The starting design was a nanobody that sat against strands and loops of a Rieske 2Fe-2S domain-containing protein from Bacteroidota, using mainly CDR1, CDR2 and its framework. All structures and outcomes described here were computed, and none was measured.

Target sequence: MARRQRVRWHELVEPQAGSLPEGRPVRVMVGKVAVCLVRYEGRLFALEDVCPHQGRSFTGGSCERGRIICPWHLKSFDLITGQGLLASEGNARVFPVEEKNGQVRIGMPRRSFSLFGLRLG

Starting nanobody: QVQLQESGGGLVQAGGSLRLSCAASGNLASIPIVGWYRQAPGKEREFVAAITSDGVRFYADSVKGRFTISRDNAKNTVYLQMNSLKPEDTAVYYCAESNNKYWGQGTQVTVSS

Predicted complex (target, then binder):
Amino acid sequence: MARRQRVRWHELVEPQAGSLPEGRPVRVMVGKVAVCLVRYEGRLFALEDVCPHQGRSFTGGSCERGRIICPWHLKSFDLITGQGLLASEGNARVFPVEEKNGQVRIGMPRRSFSLFGLRLG
Amino acid sequence: QVQLQESGGGLVQAGGSLRLSCAASGNLASIPIVGWYRQAPGKEREFVAAITSDGVRFYADSVKGRFTISRDNAKNTVYLQMNSLKPEDTAVYYCAESNNKYWGQGTQVTVSS
């Protein structure tokens, strides 16, 4: 039995879902979180726009066969799972995304609070 | 550890073709991703194309449909076939592998109108 993580849905004013170019990563902000949006083969995908390798943006890269490439250091990641080509490269963080009434909606994990006031710094 | 050397640039008229080569000093088959970047005068270096060890090919939007990347492991070489060249393709082209720590001198491609 898989445990579902609760998410808060955020509907974007921009960009409109229909304006997203095929296979071209677009950076947007959802609060303070940078998100890479891409339409690939008609389907929307969302990843945190922070490449696991050195934190660079995916903008300027491209998508092929279900993968996105980071253009800075030639690292590629699965669009569905975020899994890197090599296990040692880590995973890109992925977010639920949907298209509703022409709008892009991104699911973000619900905010958690500090445990007993403790902050890990 | 693996050294890469670019060649094959030149002067070509718009609409023409060139093939660039990227020769690897070591075993190309062991390199996860090899690709091409380019830099025009006064502009930032930009991604052009890449090919993975399992044959997945990526292209920048500006070159898709006109450029083809390939690899020949027997010759330890990656190629970039550039067709339907445009003046905006004029740049120094660089070959790079996944760790991108060192840039060579590149190979100049000049497309005249």

Numbering is sequential along each chain and follows no antibody scheme. In the binder's CDR1, Pro32 rested on target Leu86, and Ile33 on target Leu74, Lys75 and Leu85. Framework Tyr37 and Phe47 covered target Pro71 and Leu74, while framework Asp61 formed a salt bridge with target Arg24. In CDR2, Phe58 lay across target Cys63, Glu64, Arg67, Ile69 and Ser76, with Asp54, Val56 and Tyr59 making contacts nearby. Each step changed the reference, meaning the best binder so far, and was compared with it.

Step 1 made T52H and N100S. Thr52 had grazed target Arg67, and Asn100 had no lasting contact. The variant ranked far lower and could not be placed reliably on the target. Histidine may have been too bulky beside that arginine.

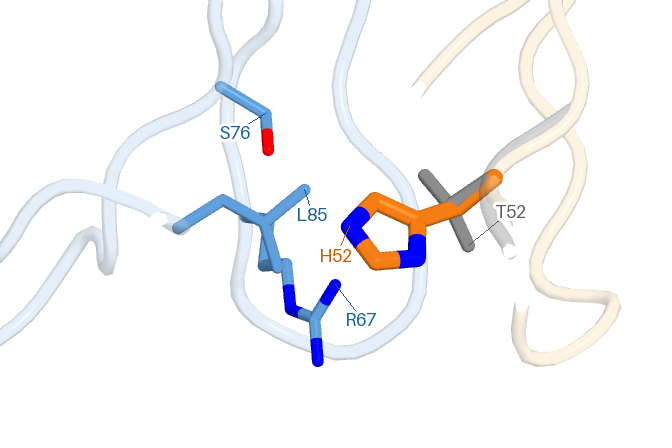
T52H near target Arg67, Ser76 and Leu85, with the old side chain gray, the new one orange and target residues blue. These views use one predicted model apiece and draw its polar contacts as dashes; the text follows the consensus of the predictions, so the two can differ.

Step 2 combined G35D, F58W and E97V. Gly35 and Glu97 had brushed target Leu74, while Phe58 covered the patch around target Ile69. This design scored far below the reference, with no dependable pose. A carboxylate near leucine or an oversized ring could each have disturbed packing.

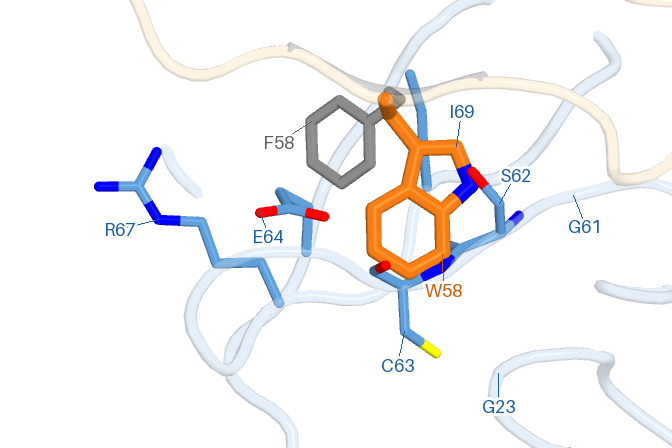
F58W beside target Cys63, Glu64, Arg67 and Ile69.

In step 3, V56T and N99F replaced a valine lying against target Glu64 and Arg65 and an asparagine just reaching target Lys75. The pair was predicted to weaken binding greatly. No clear complex emerged, so contacts could not explain the loss.

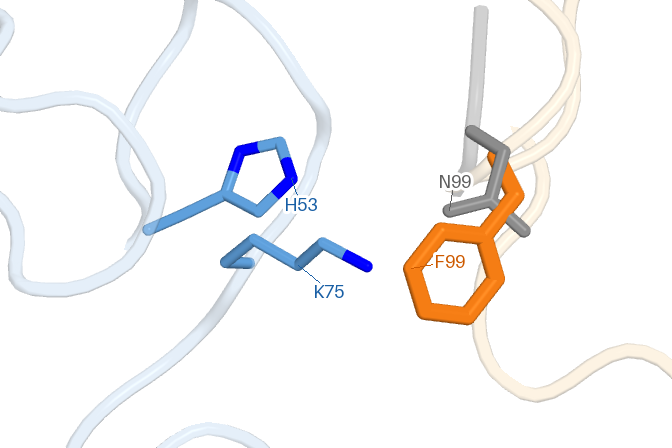
N99F with target His53 and Lys75.

Step 4 introduced D54L and A96S. Asp54 had formed a salt bridge with target Arg67, and Ala96 had skimmed target Leu74. The design ranked far lower, its placement uncertain. Leucine cannot pair with arginine's charge, a plausible cost, though the serine may also have mattered.

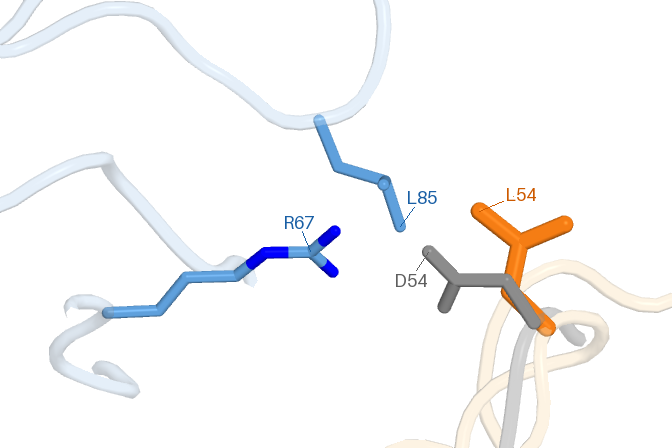
D54L near target Arg67 and Leu85.

Step 5 brought I33V, Y59L and K101N. Ile33 had touched target Leu74, Lys75 and Leu85, Tyr59 had a backbone hydrogen bond to target Ser62, and Lys101 had no regular partner. The variant ranked higher and became the reference, carrying all three changes forward. Val33 packed against target Leu74 alone, Leu59 kept the backbone bond, which needs no particular side chain, and Asn101 stayed unengaged. These contacts did not explain the gain, and no single change could be credited.

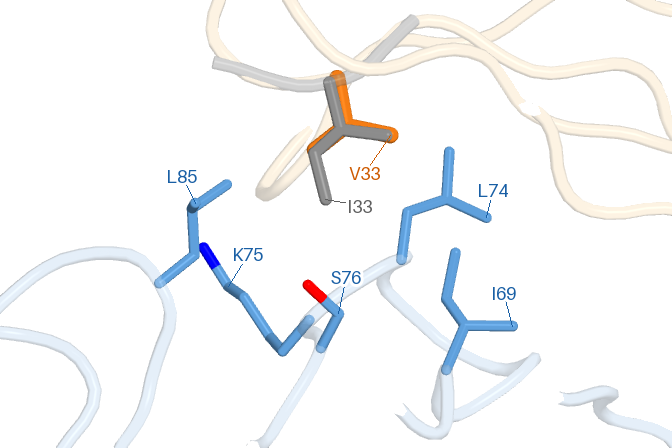
I33V among target Leu74, Lys75 and Leu85.

Step 6 made S98I and N99F in CDR3. Ser98 had lightly touched target His73, Leu74 and Lys75, and Asn99 that same lysine. The result scored far below the reference and lacked a credible pose. Two large hydrophobic groups perhaps fitted poorly at this partly polar site.

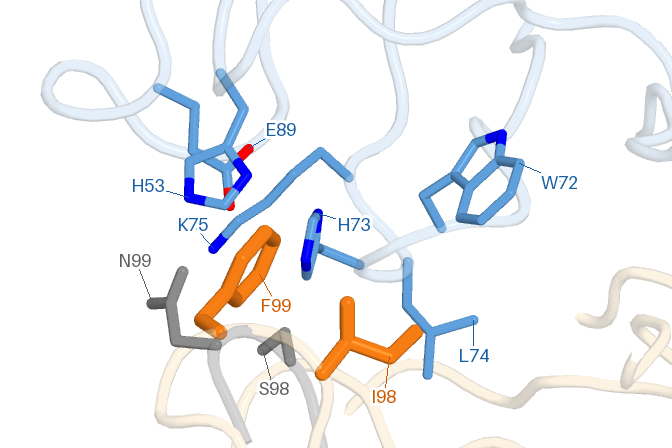
S98I and N99F facing target His73, Leu74 and Lys75.

Step 7 joined T52M, G55S and S98A. The old contacts were all faint: Thr52 with target Arg67 and Leu85, Gly55 with target Arg65, and Ser98 with target His73 through Lys75. Predicted binding diminished sharply, leaving the pose unresolved. Glycine allows backbone angles that other residues resist, so its loss may have strained CDR2.

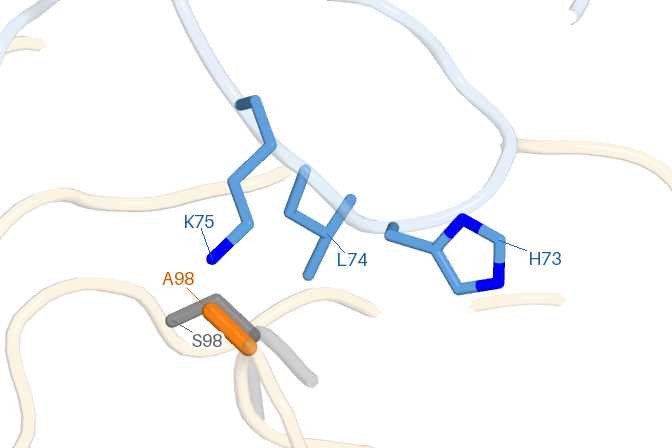
S98A beside target His73, Leu74 and Lys75.

In step 8 came V34T, G55K and S98N. Val34 had grazed target Leu74, Gly55 target Arg65, and Ser98 target His73 through Lys75. The variant ranked far lower, without a trustworthy placement. Losing the glycine, or putting lysine near an arginine, could have contributed.

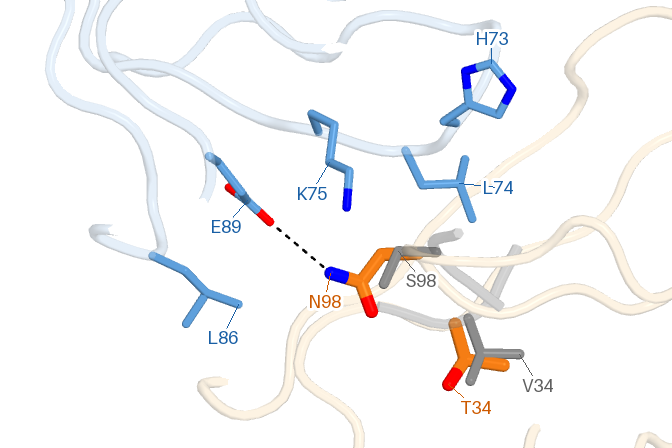
S98N and V34T with target His73, Leu74 and Lys75.

Step 9 paired D54E with S98L, altering the salt-bridge partner of target Arg67 and the serine brushing target His73 through Lys75. It scored far below the reference, and its pose was uncertain. Glutamate keeps the charge but reaches farther, so geometry may have mattered, as may the leucine's bulk.

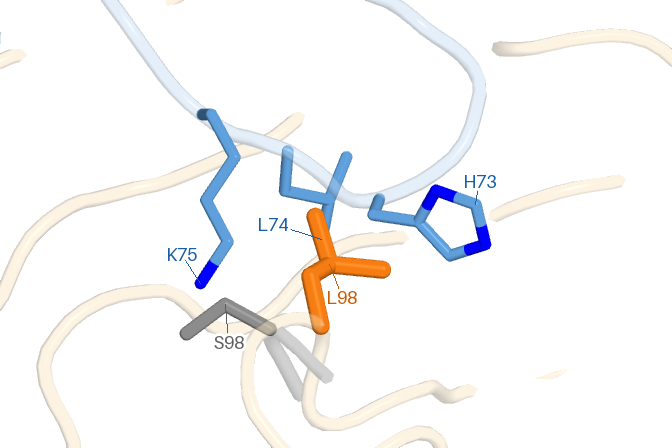
S98L near target His73, Leu74 and Lys75.

Step 10 made V33I, S98N and N99D. Val33 had rested on target Leu74, while Ser98 and Asn99 lightly met the stretch around target Lys75. The design ranked lower and was dropped. Yet Ile33 still touched target Leu74, Asn98 made a backbone hydrogen bond to target Lys75, and Asp99 formed a salt bridge with it. Binder Asn100 also gained a hydrogen bond to the backbone of target Trp72. Polar contacts must repay the cost of shedding water, and these possibly did not.

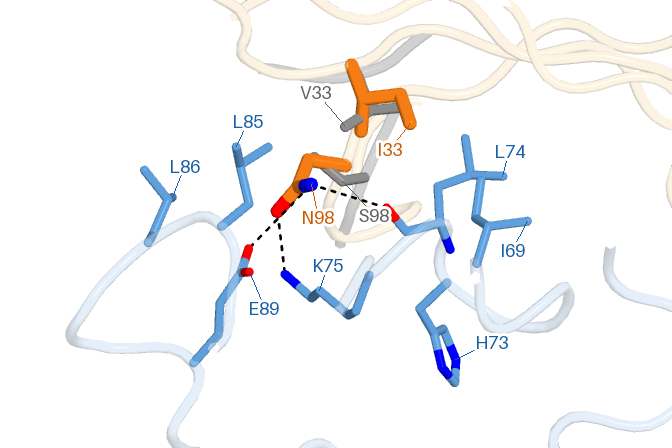
S98N and V33I with target Leu74, Lys75 and Leu85.

Step 11 made S98P and N99E, where Ser98 had skimmed target His73, Leu74 and Lys75, and Asn99 the lysine alone. The pair was predicted to strengthen binding, and both changes entered the reference. Pro98 packed against target His73 and Leu74, while Glu99 lay along target Lys75 and formed a salt bridge with it. Binder Ala50 also settled onto target Leu74. Proline may have stiffened the loop while glutamate's length allowed both packing and charge pairing, but neither was tested alone.

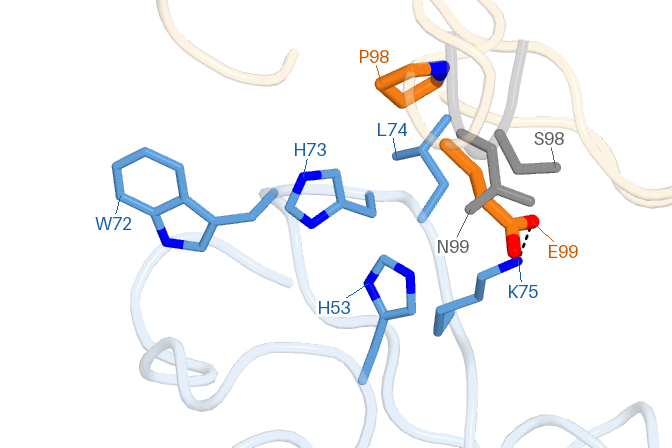
S98P and N99E facing target His73, Leu74 and Lys75.

Step 12 applied F58V and L59Q. Phe58 had spanned target Cys63, Glu64, Arg67, Ile69 and Ser76, and Leu59's backbone had bonded to target Ser62. The variant ranked far lower, with no reliable pose. Valine was probably too small to cover the ring's footprint.

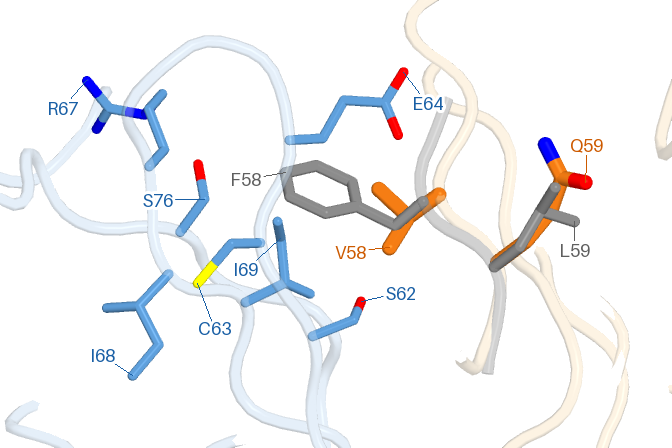
F58V and L59Q beside target Ser62, Arg67 and Ile69.

Step 13 combined R57I, F58L and L59F. Arg57 had brushed target Glu64, next to Phe58's broad patch and Leu59's bond to target Ser62. Binding was predicted to weaken greatly, and the complex was poorly defined. Leucine is hydrophobic but lacks a flat face, which may have mattered at position 58.

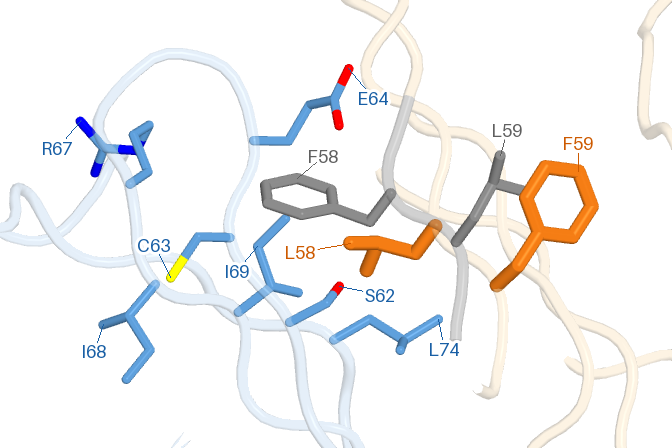
F58L and L59F near target Ser62, Glu64 and Ile69.

In step 14, F58D, L59F and E99I replaced the ring over target Ile69, the backbone partner of target Ser62 and the charge partner of target Lys75. The design scored far below the reference and found no clear placement. Likely costs included the lost salt bridge and an acid near target Glu64.

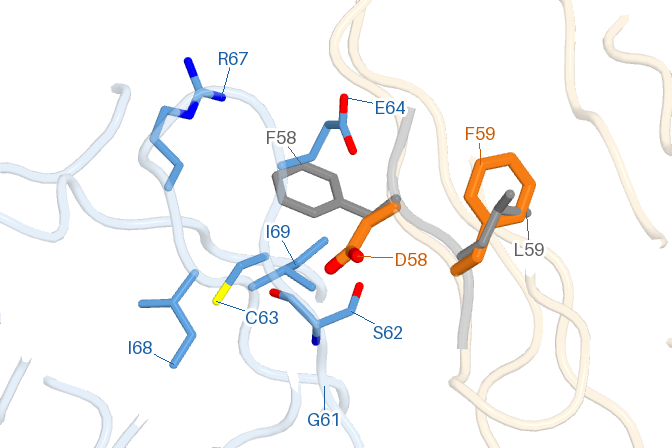
F58D and L59F with target Ser62, Glu64 and Arg67.

Step 15 introduced A50G, F58Y and P98I. Ala50 had touched target Leu74, Phe58 the patch around target Ile69, and Pro98 target His73 and Leu74. The variant ranked far lower, its pose unresolved. Packing may have suffered at both sites, so tyrosine's added hydroxyl could not be singled out.

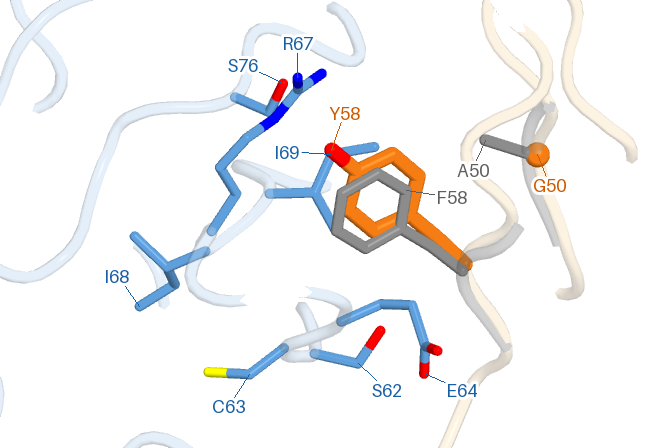
F58Y and A50G with target Cys63, Arg67 and Ile69.

Step 16 made L59N and E99R. Leu59 had bonded through its backbone to target Ser62, and Glu99 had paired with target Lys75. The changes were predicted to diminish binding greatly. Asn59 kept the bond. Arg99 packed against target His73, Lys75 and Glu89 and formed a salt bridge with that glutamate, but brought its positive charge close to the lysine. Repulsion plausibly outweighed the new pairing.

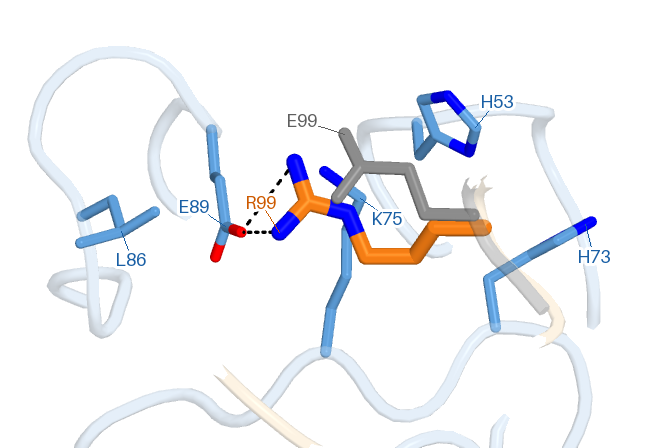
E99R among target His73, Lys75 and Glu89.

Step 17 brought F58S, A96I and E99D. Phe58 had covered target Ile69 and its surroundings, Ala96 had grazed target Leu74, and Glu99 had bridged to target Lys75. The result scored far below the reference, with no dependable pose. Serine probably left the ring's patch bare, though either other change could have added to the loss.

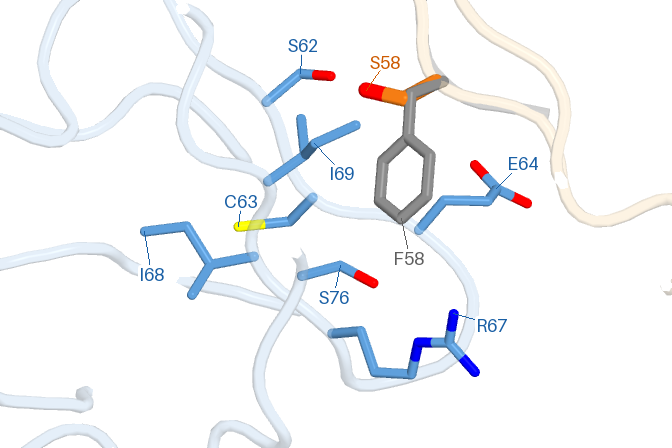
F58S beside target Cys63, Arg67 and Ile69.

Step 18 joined V33I, V56I and P98D. Val33 had rested on target Leu74, Val56 on target Glu64 and Arg65, and Pro98 on target His73 and Leu74. It ranked far lower and could not be positioned with confidence. Aspartate may have suited the leucine's surface poorly, or the isoleucines caused crowding.

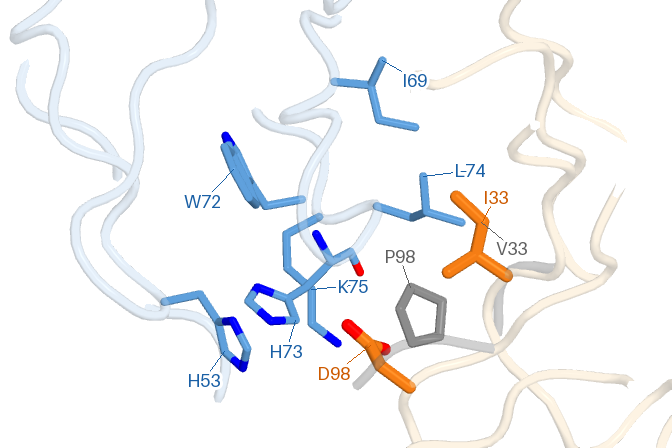
P98D and V33I near target His73, Leu74 and Lys75.

Step 19 made R57H, F58L and L59H, at residues that had respectively skimmed target Glu64, covered the patch around target Ile69 and bonded to target Ser62. Predicted binding weakened sharply, with no clear pose. This again suggested a need for the phenyl ring, although it was never changed alone.

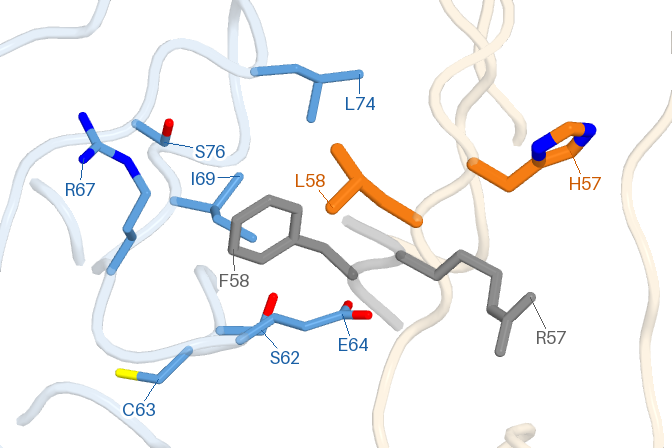
F58L and R57H with target Glu64, Arg67 and Ile69.

The best design overall came from step 11. It carried I33V, Y59L, S98P, N99E and K101N, ranked far higher than the start, and had a confidently predicted interface.

Final nanobody: QVQLQESGGGLVQAGGSLRLSCAASGNLASIPVVGWYRQAPGKEREFVAAITSDGVRFLADSVKGRFTISRDNAKNTVYLQMNSLKPEDTAVYYCAEPENNYWGQGTQVTVSS

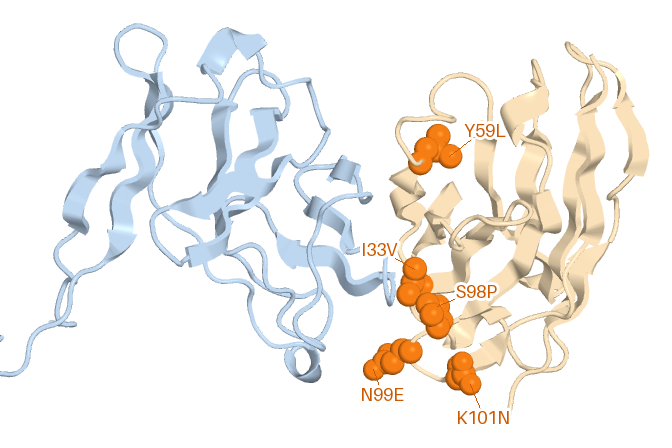
The whole final complex, with the target pale blue, the binder pale orange and side chains differing from the start as orange spheres.

Against this target, the predictions favored surrounding its Leu74 with hydrophobic binder residues: compact Val33, Ala50 and Pro98, and aromatic Tyr37 and Phe47, with the tyrosine also hydrogen-bonding to the backbone of target Pro71 and Trp72. They favored phenylalanine at binder position 58, flanked by Val56 and a backbone bond from position 59 to target Ser62, while binder Pro32 covered target Leu86. Binder acids met the target's positive charges, Asp61 pairing with Arg24 and Glu99 with Lys75. Binder Asp54 was retained, though its salt bridge was not among the final contacts.

The predictions disfavored designs that replaced binder Phe58, Asp54 or Gly55, enlarged Thr52, put a bulky or acidic residue at 98, or put a hydrophobic or positive one at 99. Because changes always came in groups, these preferences remained inferences, and extra polar contacts alone did not ensure a higher rank.